Target: Cupin type-2 domain-containing protein, from Bacillota

Target sequence: MEKINIADILEFTAEKSARKAIFKAGSLDTGLLLYAPGQTTPDHKHSDIDEVFYVISGKGTISINKEEISVKEKDIIFSPAGETHGFHNTSSDNWVVLQIKIDISSKE

Starting minibinder sequence: GMIADIMDFVRTLIAEADKKGMPNAKRTLQEVLAILDLIRQKARQNPGLSKEYLMRLIDQTINAKIKQAGGDKDTIKALDQILEVLAQQ

Predicted structure:
Amino acid sequence: MEKINIADILEFTAEKSARKAIFKAGSLDTGLLLYAPGQTTPDHKHSDIDEVFYVISGKGTISINKEEISVKEKDIIFSPAGETHGFHNTSSDNWVVLQIKIDISSKE
Amino acid sequence: GMIADIMDFVRTLIAEADKKGMPNAKRTLQEVLAILDLIRQKARQNPGLSKEYLMRLIDQTINAKIKQAGGDKDTIKALDQILEVLAQQ
């Protein structure tokens, strides 16, 4: 069993968004996505990874298959393998998102 | 898999560079795509290679292209976007 508090790993940079790894075990990879105002992650996809996002604090816009949705604190989003997604902090506050990735490439 | 997904992202950047008339960025991105294909072939021939090793190899490839870009800001920006996507893997 391992435990952390996200306050111990929060770090925003002026140049670009950041990802802070939390737990990595087998097919599970957990991290924080950290966006200062205006920061982005480009639209991309993972053909072999299911993802869950939980908005810990702040708000922003997620692009799903080129359609934008607004998300806010306590929203939970599922993005299945192969779905294109991107992130844009459209707010004036820091945006913190928990990312849970499950690698499904070993099915068979 | 991961490498094919990064190659798909690079193809979108090639299309953008072509549409925006950025020939140096387009040429560099086409070189990156060819190298990624070679890395993908090596991964298929050597299934024991770790994801972390392959990510490091891709990271090294992109950083070498940034150094070779000679300060071309459009090329460097496109290459930095690949690093951002790689970091999300």

All structures and outcomes here are computed predictions, with no measured affinities behind them.

## Variant 1

Q: What does Q88M, near the end of the binder's helix 4, do to the interface?

A: The modelled interface improves. Q88 lies against target T41 and H44, and its backbone hydrogen-bonds to target K101. Methionine keeps these contacts and also reaches target L33, probably because a flexible, nonpolar side chain suits that leucine better than an amide does. Q88M enters the parent sequence, the best design so far, against which the next variant is judged.

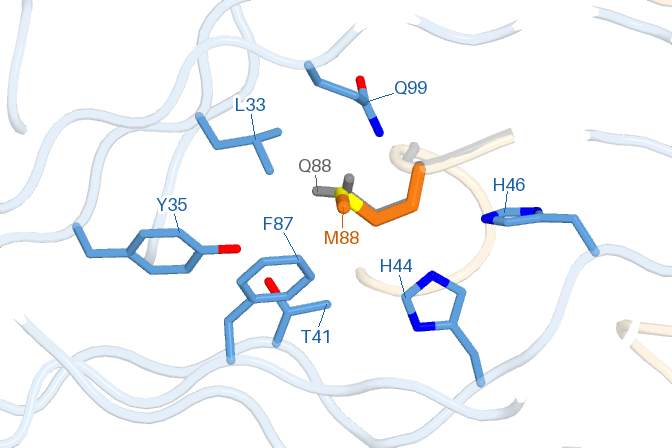
Binder mutation Q88M with target residues including L33, T41 and H44; in the close-ups, the old side chain is gray, the new one orange and the target's residues blue. Dashes in these pictures mark polar contacts in a single prediction; a bond that most other predictions lack is treated as absent in the text.

## Variant 2

Q: How does Q81H, also in helix 4, fare?

A: It is predicted to be neutral. Glutamine and histidine both rest against target P42, and the imidazole ring finds no additional partner. The parent sequence keeps Q81.

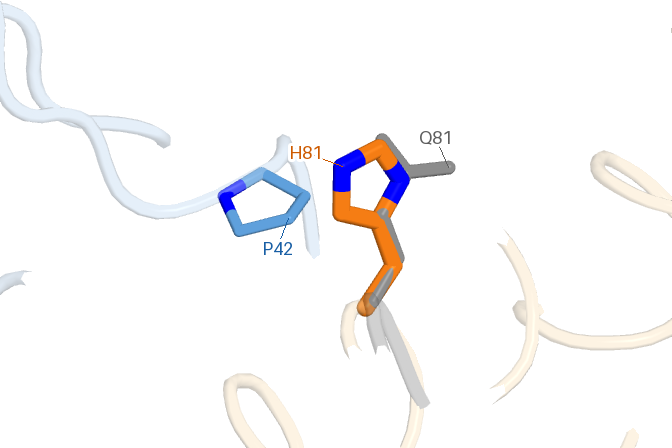
Binder mutation Q81H beside target P42.

## Variant 3

Q: What follows from D5I+Q81L, in helices 1 and 4?

A: The modelled interface deteriorates sharply, and the binder can no longer be placed reliably. In the parent sequence, D5 sits against the target's K45–S47 loop, forming a salt bridge with K45 and hydrogen bonds to the side chain and backbone of S47. An isoleucine side chain can do neither. That loss is a plausible cause, but Q81L, next to target P42, is not separated from it here. Both are discarded.

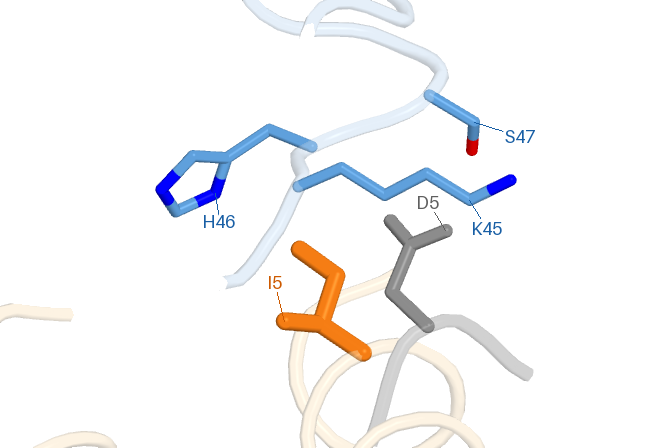
Binder mutation D5I with target K45, H46 and S47.

## Variant 4

Q: What is the effect of D5M+F9N in helix 1 together with E84G in helix 4?

A: The combination is predicted to be severely damaging, leaving the binding geometry uncertain. Methionine lacks the carboxylate that D5 offers target K45 and S47. F9 and E84 both contact target P42: asparagine presents less nonpolar surface than phenylalanine, and glycine removes a side chain while tending to destabilize helices. Any of these could contribute, and none is kept.

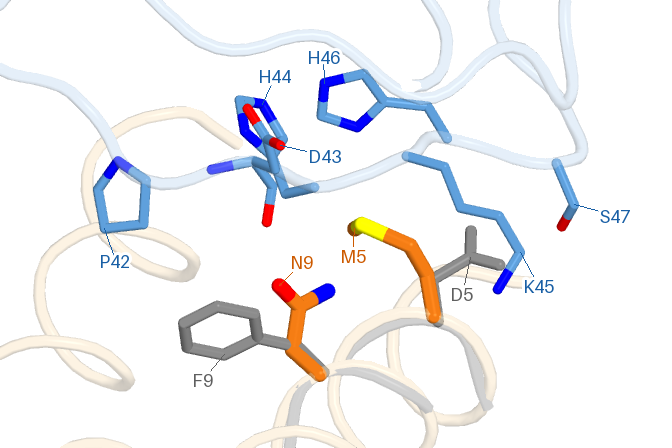
Binder mutations D5M and F9N, laid onto the earlier design's pose, with target residues P42 through S47.

## Variant 5

Q: What happens with D5I alone?

A: It is predicted to be strongly deleterious, again with no dependable placement of the binder. D5I is therefore enough to produce a decline like that of variant 3, without Q81L. The likely reason is that a branched hydrocarbon cannot replace the aspartate's polar bonds to target K45 and S47. D5 stays.

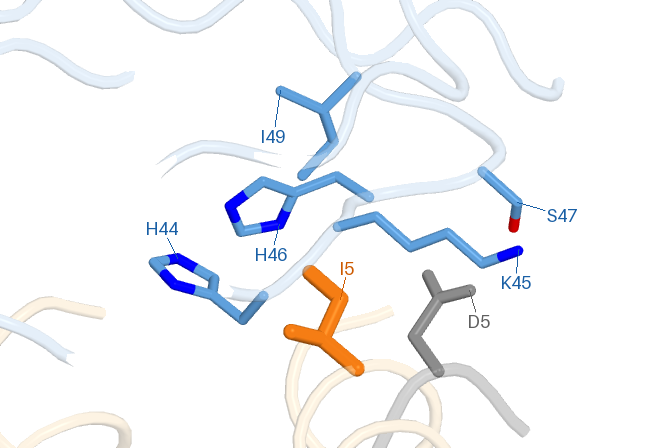
Binder mutation D5I with target H44, K45, H46, S47 and I49.

## Variant 6

Q: How does the design respond to K51F+M88H, in helices 3 and 4?

A: The modelled interface deteriorates. Position 51 only trades a glancing contact with target I49 for one with target K24. H88 still touches target L33 and T41, and hydrogen-bonds to T41, but gives up methionine's contact with H44 and the backbone bond to K101. Elsewhere, binder G1 and Q89 lose their hydrogen bonds to target S47 and H46, respectively. A rigid, polar ring may fit position 88 less well, though K51F could share responsibility. Neither is retained.

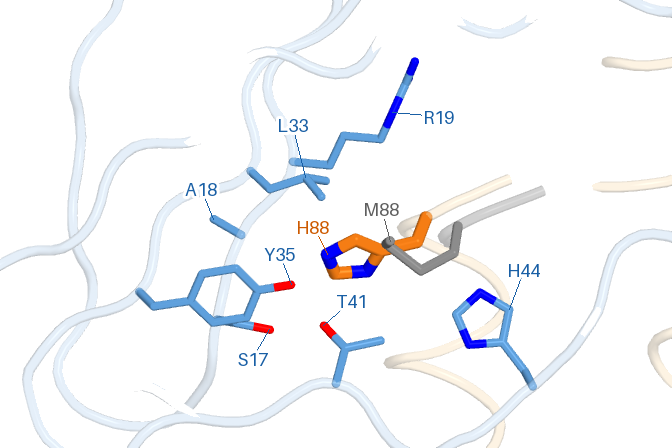
Binder mutation M88H among target residues including L33, T41 and H44.

## Variant 7

Q: What do E84L+A87Q, about a turn apart in helix 4, bring about?

A: The pair is predicted to be advantageous. In the parent sequence, E84 contacts target P42; leucine keeps that contact and also meets target K16, whose long aliphatic stem can accommodate a nonpolar neighbour. A87 only grazes target R19, whereas the longer glutamine lies along A18 and R19 and hydrogen-bonds to the backbone of S17. These gains apparently outweigh a new like-charge approach between binder K51 and target K101. Both mutations are carried forward, with their separate contributions unknown.

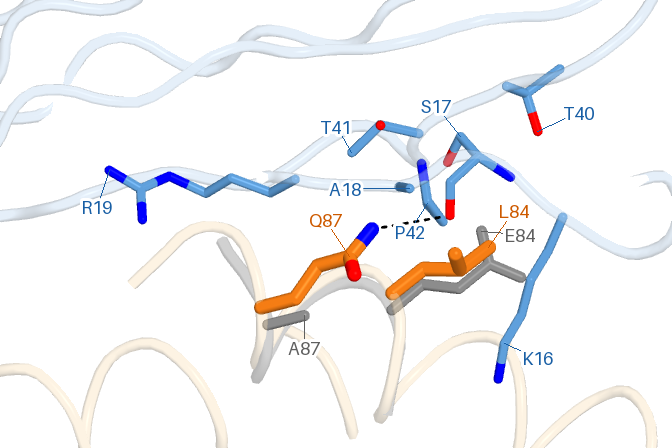
Binder mutations E84L and A87Q with target residues including K16, S17, A18, R19 and P42.

## Variant 8

Q: How does E52D, which shortens an acidic side chain in helix 3, compare with the parent sequence?

A: It is predicted to be tolerated, with no clear gain or loss. Both acids form a salt bridge with target K24, whose flexible side chain can presumably adjust to either length. The parent sequence is unchanged.

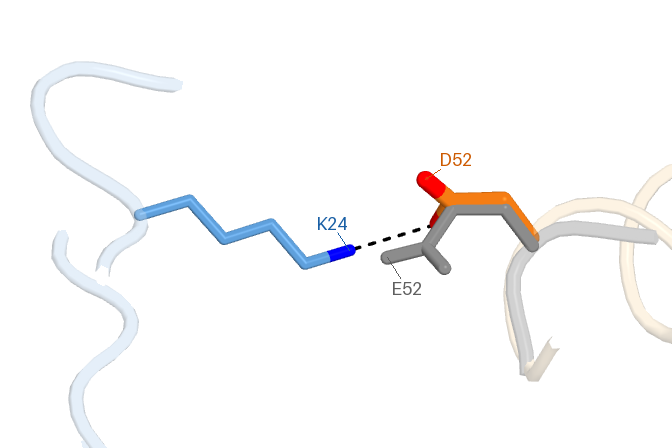
Binder mutation E52D beside target K24.

## Variant 9

Q: What comes of L84E+Q89N, in helix 4 and at the binder's C-terminus?

A: Together they are predicted to be deleterious. Restoring glutamate at position 84 keeps the contact with target P42 but loses the one with K16. N89, like Q89, hydrogen-bonds to target H46 and makes a backbone bond to K101. The contacts thus point toward the loss of leucine, although the shorter amide is not tested alone. L84 and Q89 remain.

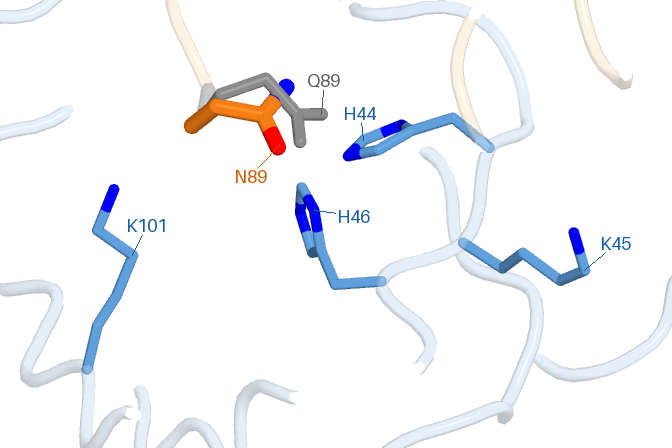
Binder mutation Q89N with target H44, K45, H46 and K101.

## Variant 10

Q: Where does D5E+Q81N, which lengthens an acid and shortens an amide, leave the design?

A: The modelled interface deteriorates. E5 preserves the hydrogen bonds to target S47 but loses the salt bridge with target K45. Binder D8 also loses its bridge to K45, and G1 its bond to S47, while binder D80 gains a bridge to target K16. N81 touches target P42 just as Q81 does. The extra methylene at position 5 may push the polar network out of register, though Q81N could also matter. The variant is set aside.

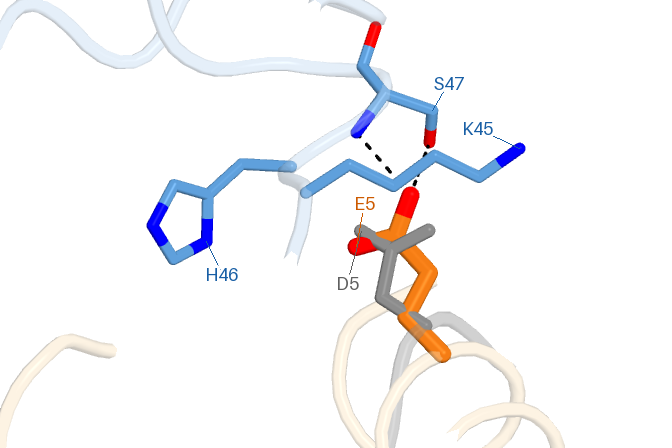
Binder mutation D5E with target K45, H46 and S47.

## Variant 11

Q: What results from G1S+Q81Y+Q89S, which alters both termini and helix 4?

A: This set is predicted to be beneficial. Y81 keeps the contact with target P42 and adds a hydrogen bond to T40, which neither histidine nor asparagine makes here. The termini give something up: S1 merely brushes target D48 where G1 bonded to S47, and S89 keeps the backbone bond to target K101 but loses the bond to H46.

Other contacts shift as well. Binder F9 extends to target D43 and H44, and binder K51 exchanges its proximity to target K101 for a salt bridge with D103, while L84 leaves target K16 and P42. Tyrosine's reach is an appealing explanation, but the gain belongs to the three mutations together, and all join the parent sequence.

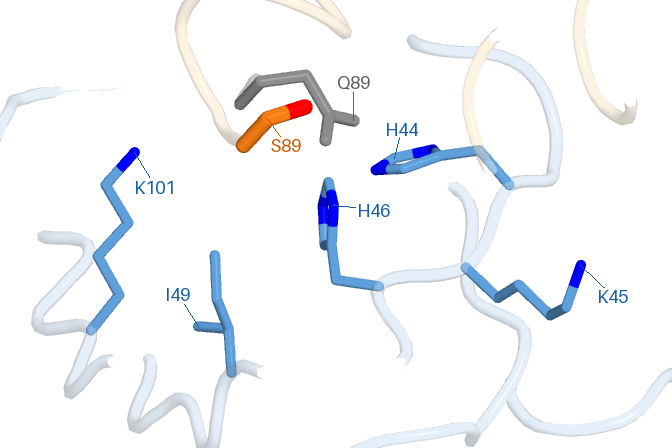
Binder mutation Q89S with target H44, K45, H46, I49 and K101.

## Variant 12

Q: What does removing positive charges with K19A+R56Q, in helices 1 and 3, do?

A: The change is predicted to be damaging. Neither binder position has a persistent target contact before or after, yet M88 loses a backbone hydrogen bond that it makes to target Q99 in the parent sequence. An indirect effect on the binder's fold or charge balance is possible, but the contacts leave the cause unclear. Both mutations are dropped.

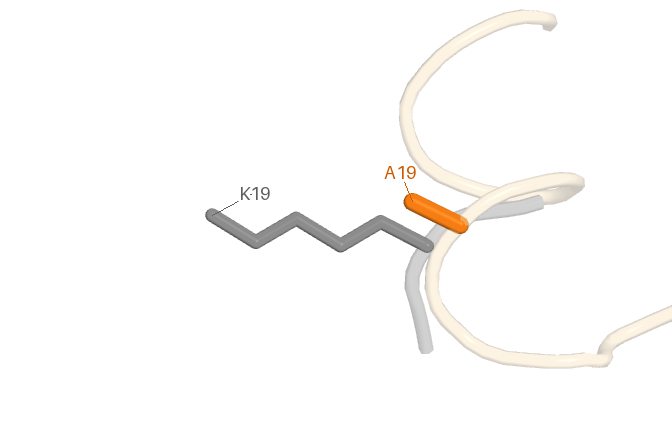
Binder mutation K19A, with no target residue close enough to be drawn.

## Variant 13

Q: How does D5F+K51E, in helices 1 and 3, turn out?

A: The modelled interface deteriorates drastically, and no trustworthy arrangement of the complex emerges. Phenylalanine cannot reproduce the polar bonds from D5 to target K45 and S47, consistent with the other nonpolar replacements there. K51E also puts a negative charge where lysine pairs with target D103. Either could do harm, and neither is adopted.

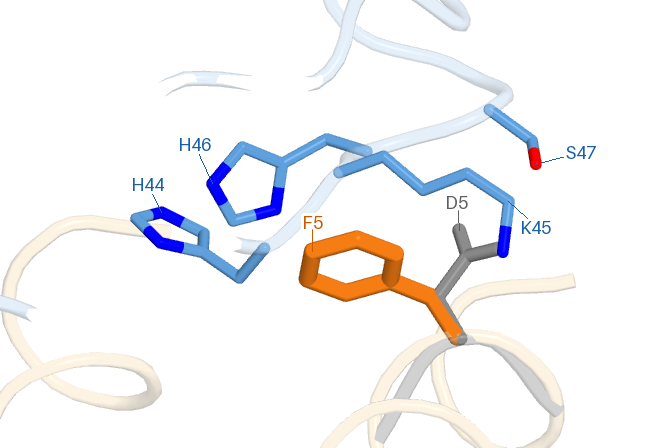
Binder mutation D5F, laid onto the earlier design's pose, with target H44, K45, H46 and S47.

## Variant 14

Q: What is the outcome of E52D+M55K, both in helix 3?

A: The modelled interface improves. D52 maintains the salt bridge with target K24. M55 has no lasting target contact, while K55 lies near target K24 and K101, which would ordinarily be repulsive. Elsewhere, binder K51 gains a salt bridge with target D48, although binder D5 also comes close to that acid.

E52D alone is neutral in an earlier parent sequence, hinting that M55K or the combination matters. The new bridge may help, but these mixed electrostatics do not fully explain the gain. Both mutations are carried forward.

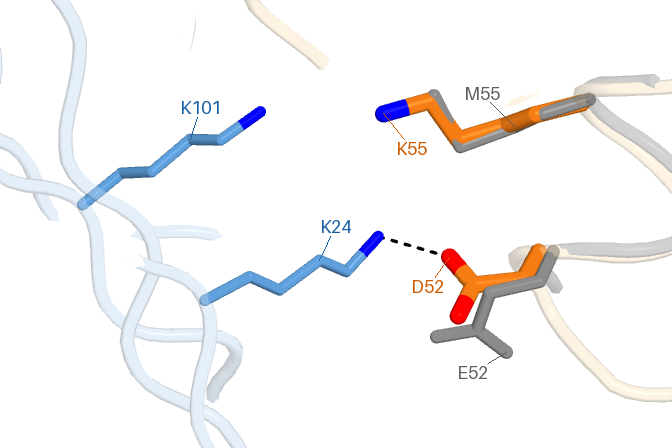
Binder mutations E52D and M55K with target K24 and K101.

## Variant 15

Q: What happens with L38E+I76V, in helices 2 and 4?

A: The pair is predicted to be highly deleterious. Neither position contacts the target consistently, in either form. Even so, binder D5 loses its packing against target K45 and F9 its contact with target D43, while L84 returns to target K16 and P42 and binder K51 again approaches target K101. Charging one hydrophobic position and shrinking another may disturb how the binder's helices fit together. The parent sequence stands.

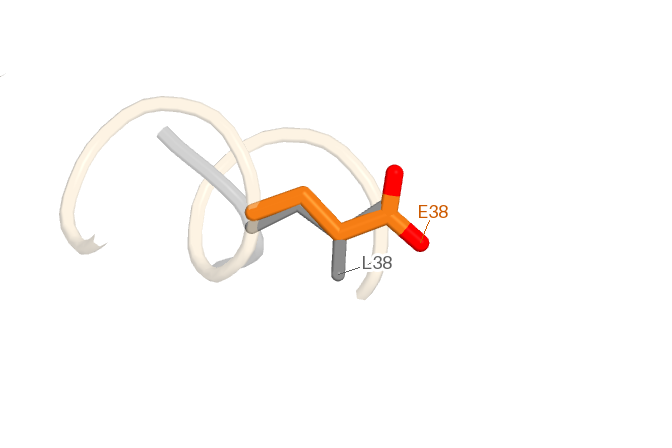
Binder mutation L38E, with no target residue near enough to be shown.

## Variant 16

Q: How does L38E+Q45K, both in the binder's helix 2, perform?

A: The modelled interface deteriorates, though less than in variant 15. Again, neither position engages the target steadily. Binder M88 gains a contact with target F87, but binder Q87 loses a backbone hydrogen bond to target R19. L38E is common to both declines, suggesting a structural role for the leucine, although it is never changed alone. Neither mutation is kept.

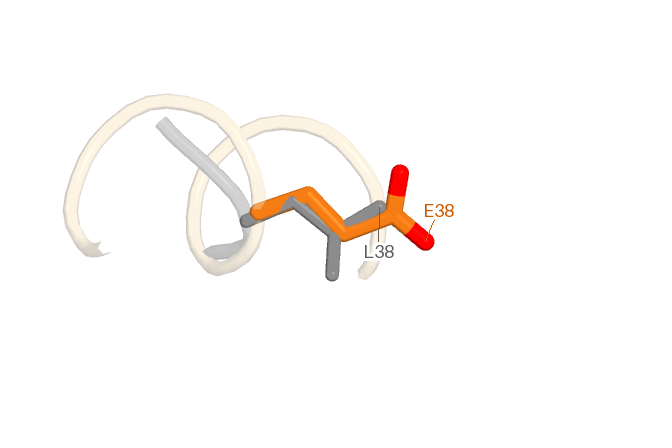
Binder mutation L38E, with no target residue within drawing range.

## Variant 17

Q: What does I3V, near the start of helix 1, change?

A: It is predicted to be neutral. Neither side chain makes a sustained contact with the target, and the binder appears to tolerate one less carbon here. I3 is retained.

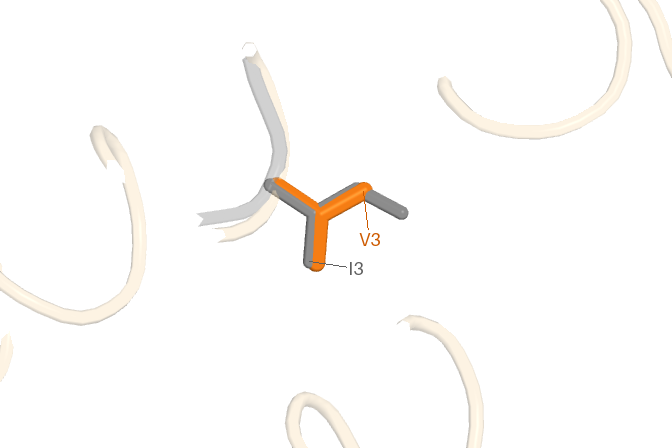
Binder mutation I3V, with no target residue close enough to appear.

## The resulting design

The best design is variant 14, which carries G1S+E52D+M55K+Q81Y+E84L+A87Q+Q88M+Q89S. Its interface is modelled with confidence and is predicted to be far better than the starting one.

Final sequence: SMIADIMDFVRTLIAEADKKGMPNAKRTLQEVLAILDLIRQKARQNPGLSKDYLKRLIDQTINAKIKQAGGDKDTIKALDYILLVLQMS

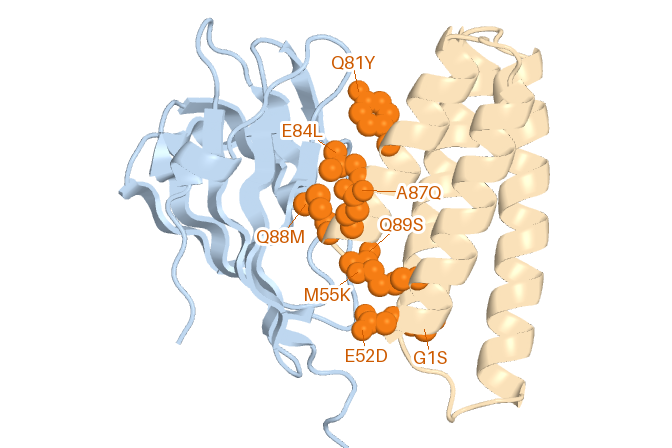
The whole final complex, with the target in pale blue, the binder in pale orange and side chains that differ from the start as orange spheres.

## What this target wants from a binder

The predictions favor aspartate at binder position 5, bonded to target K45 and S47. D8 also pairs with K45, while the aromatic F9 covers target P42–H44.

Along helix 4, they favor methionine at 88, against target L33 and H44. The other preferences there come from combined mutations: tyrosine at 81 for target T40 and P42, leucine at 84, which ends up against A18, R19 and T41, and glutamine at 87 beside R19. V85 adds nonpolar contact with target H44, and D80 pairs with target K16. Backbone hydrogen bonds tie binder residues 87–89 to target R19, Q99 and K101.

In helix 3, the favored design has lysine at 51 for target D48 and D103, and an acid at 52 for target K24, where either length serves. K55 is part of an improvement, but its role is unresolved.

Above all, the predictions argue against a nonpolar residue at position 5, and even glutamate appears only in a poorer variant. They also discourage, with less certainty about the individual mutations, histidine at 88, a return to glutamate at 84, replacing K51, and changes away from the interface such as L38E or K19A+R56Q.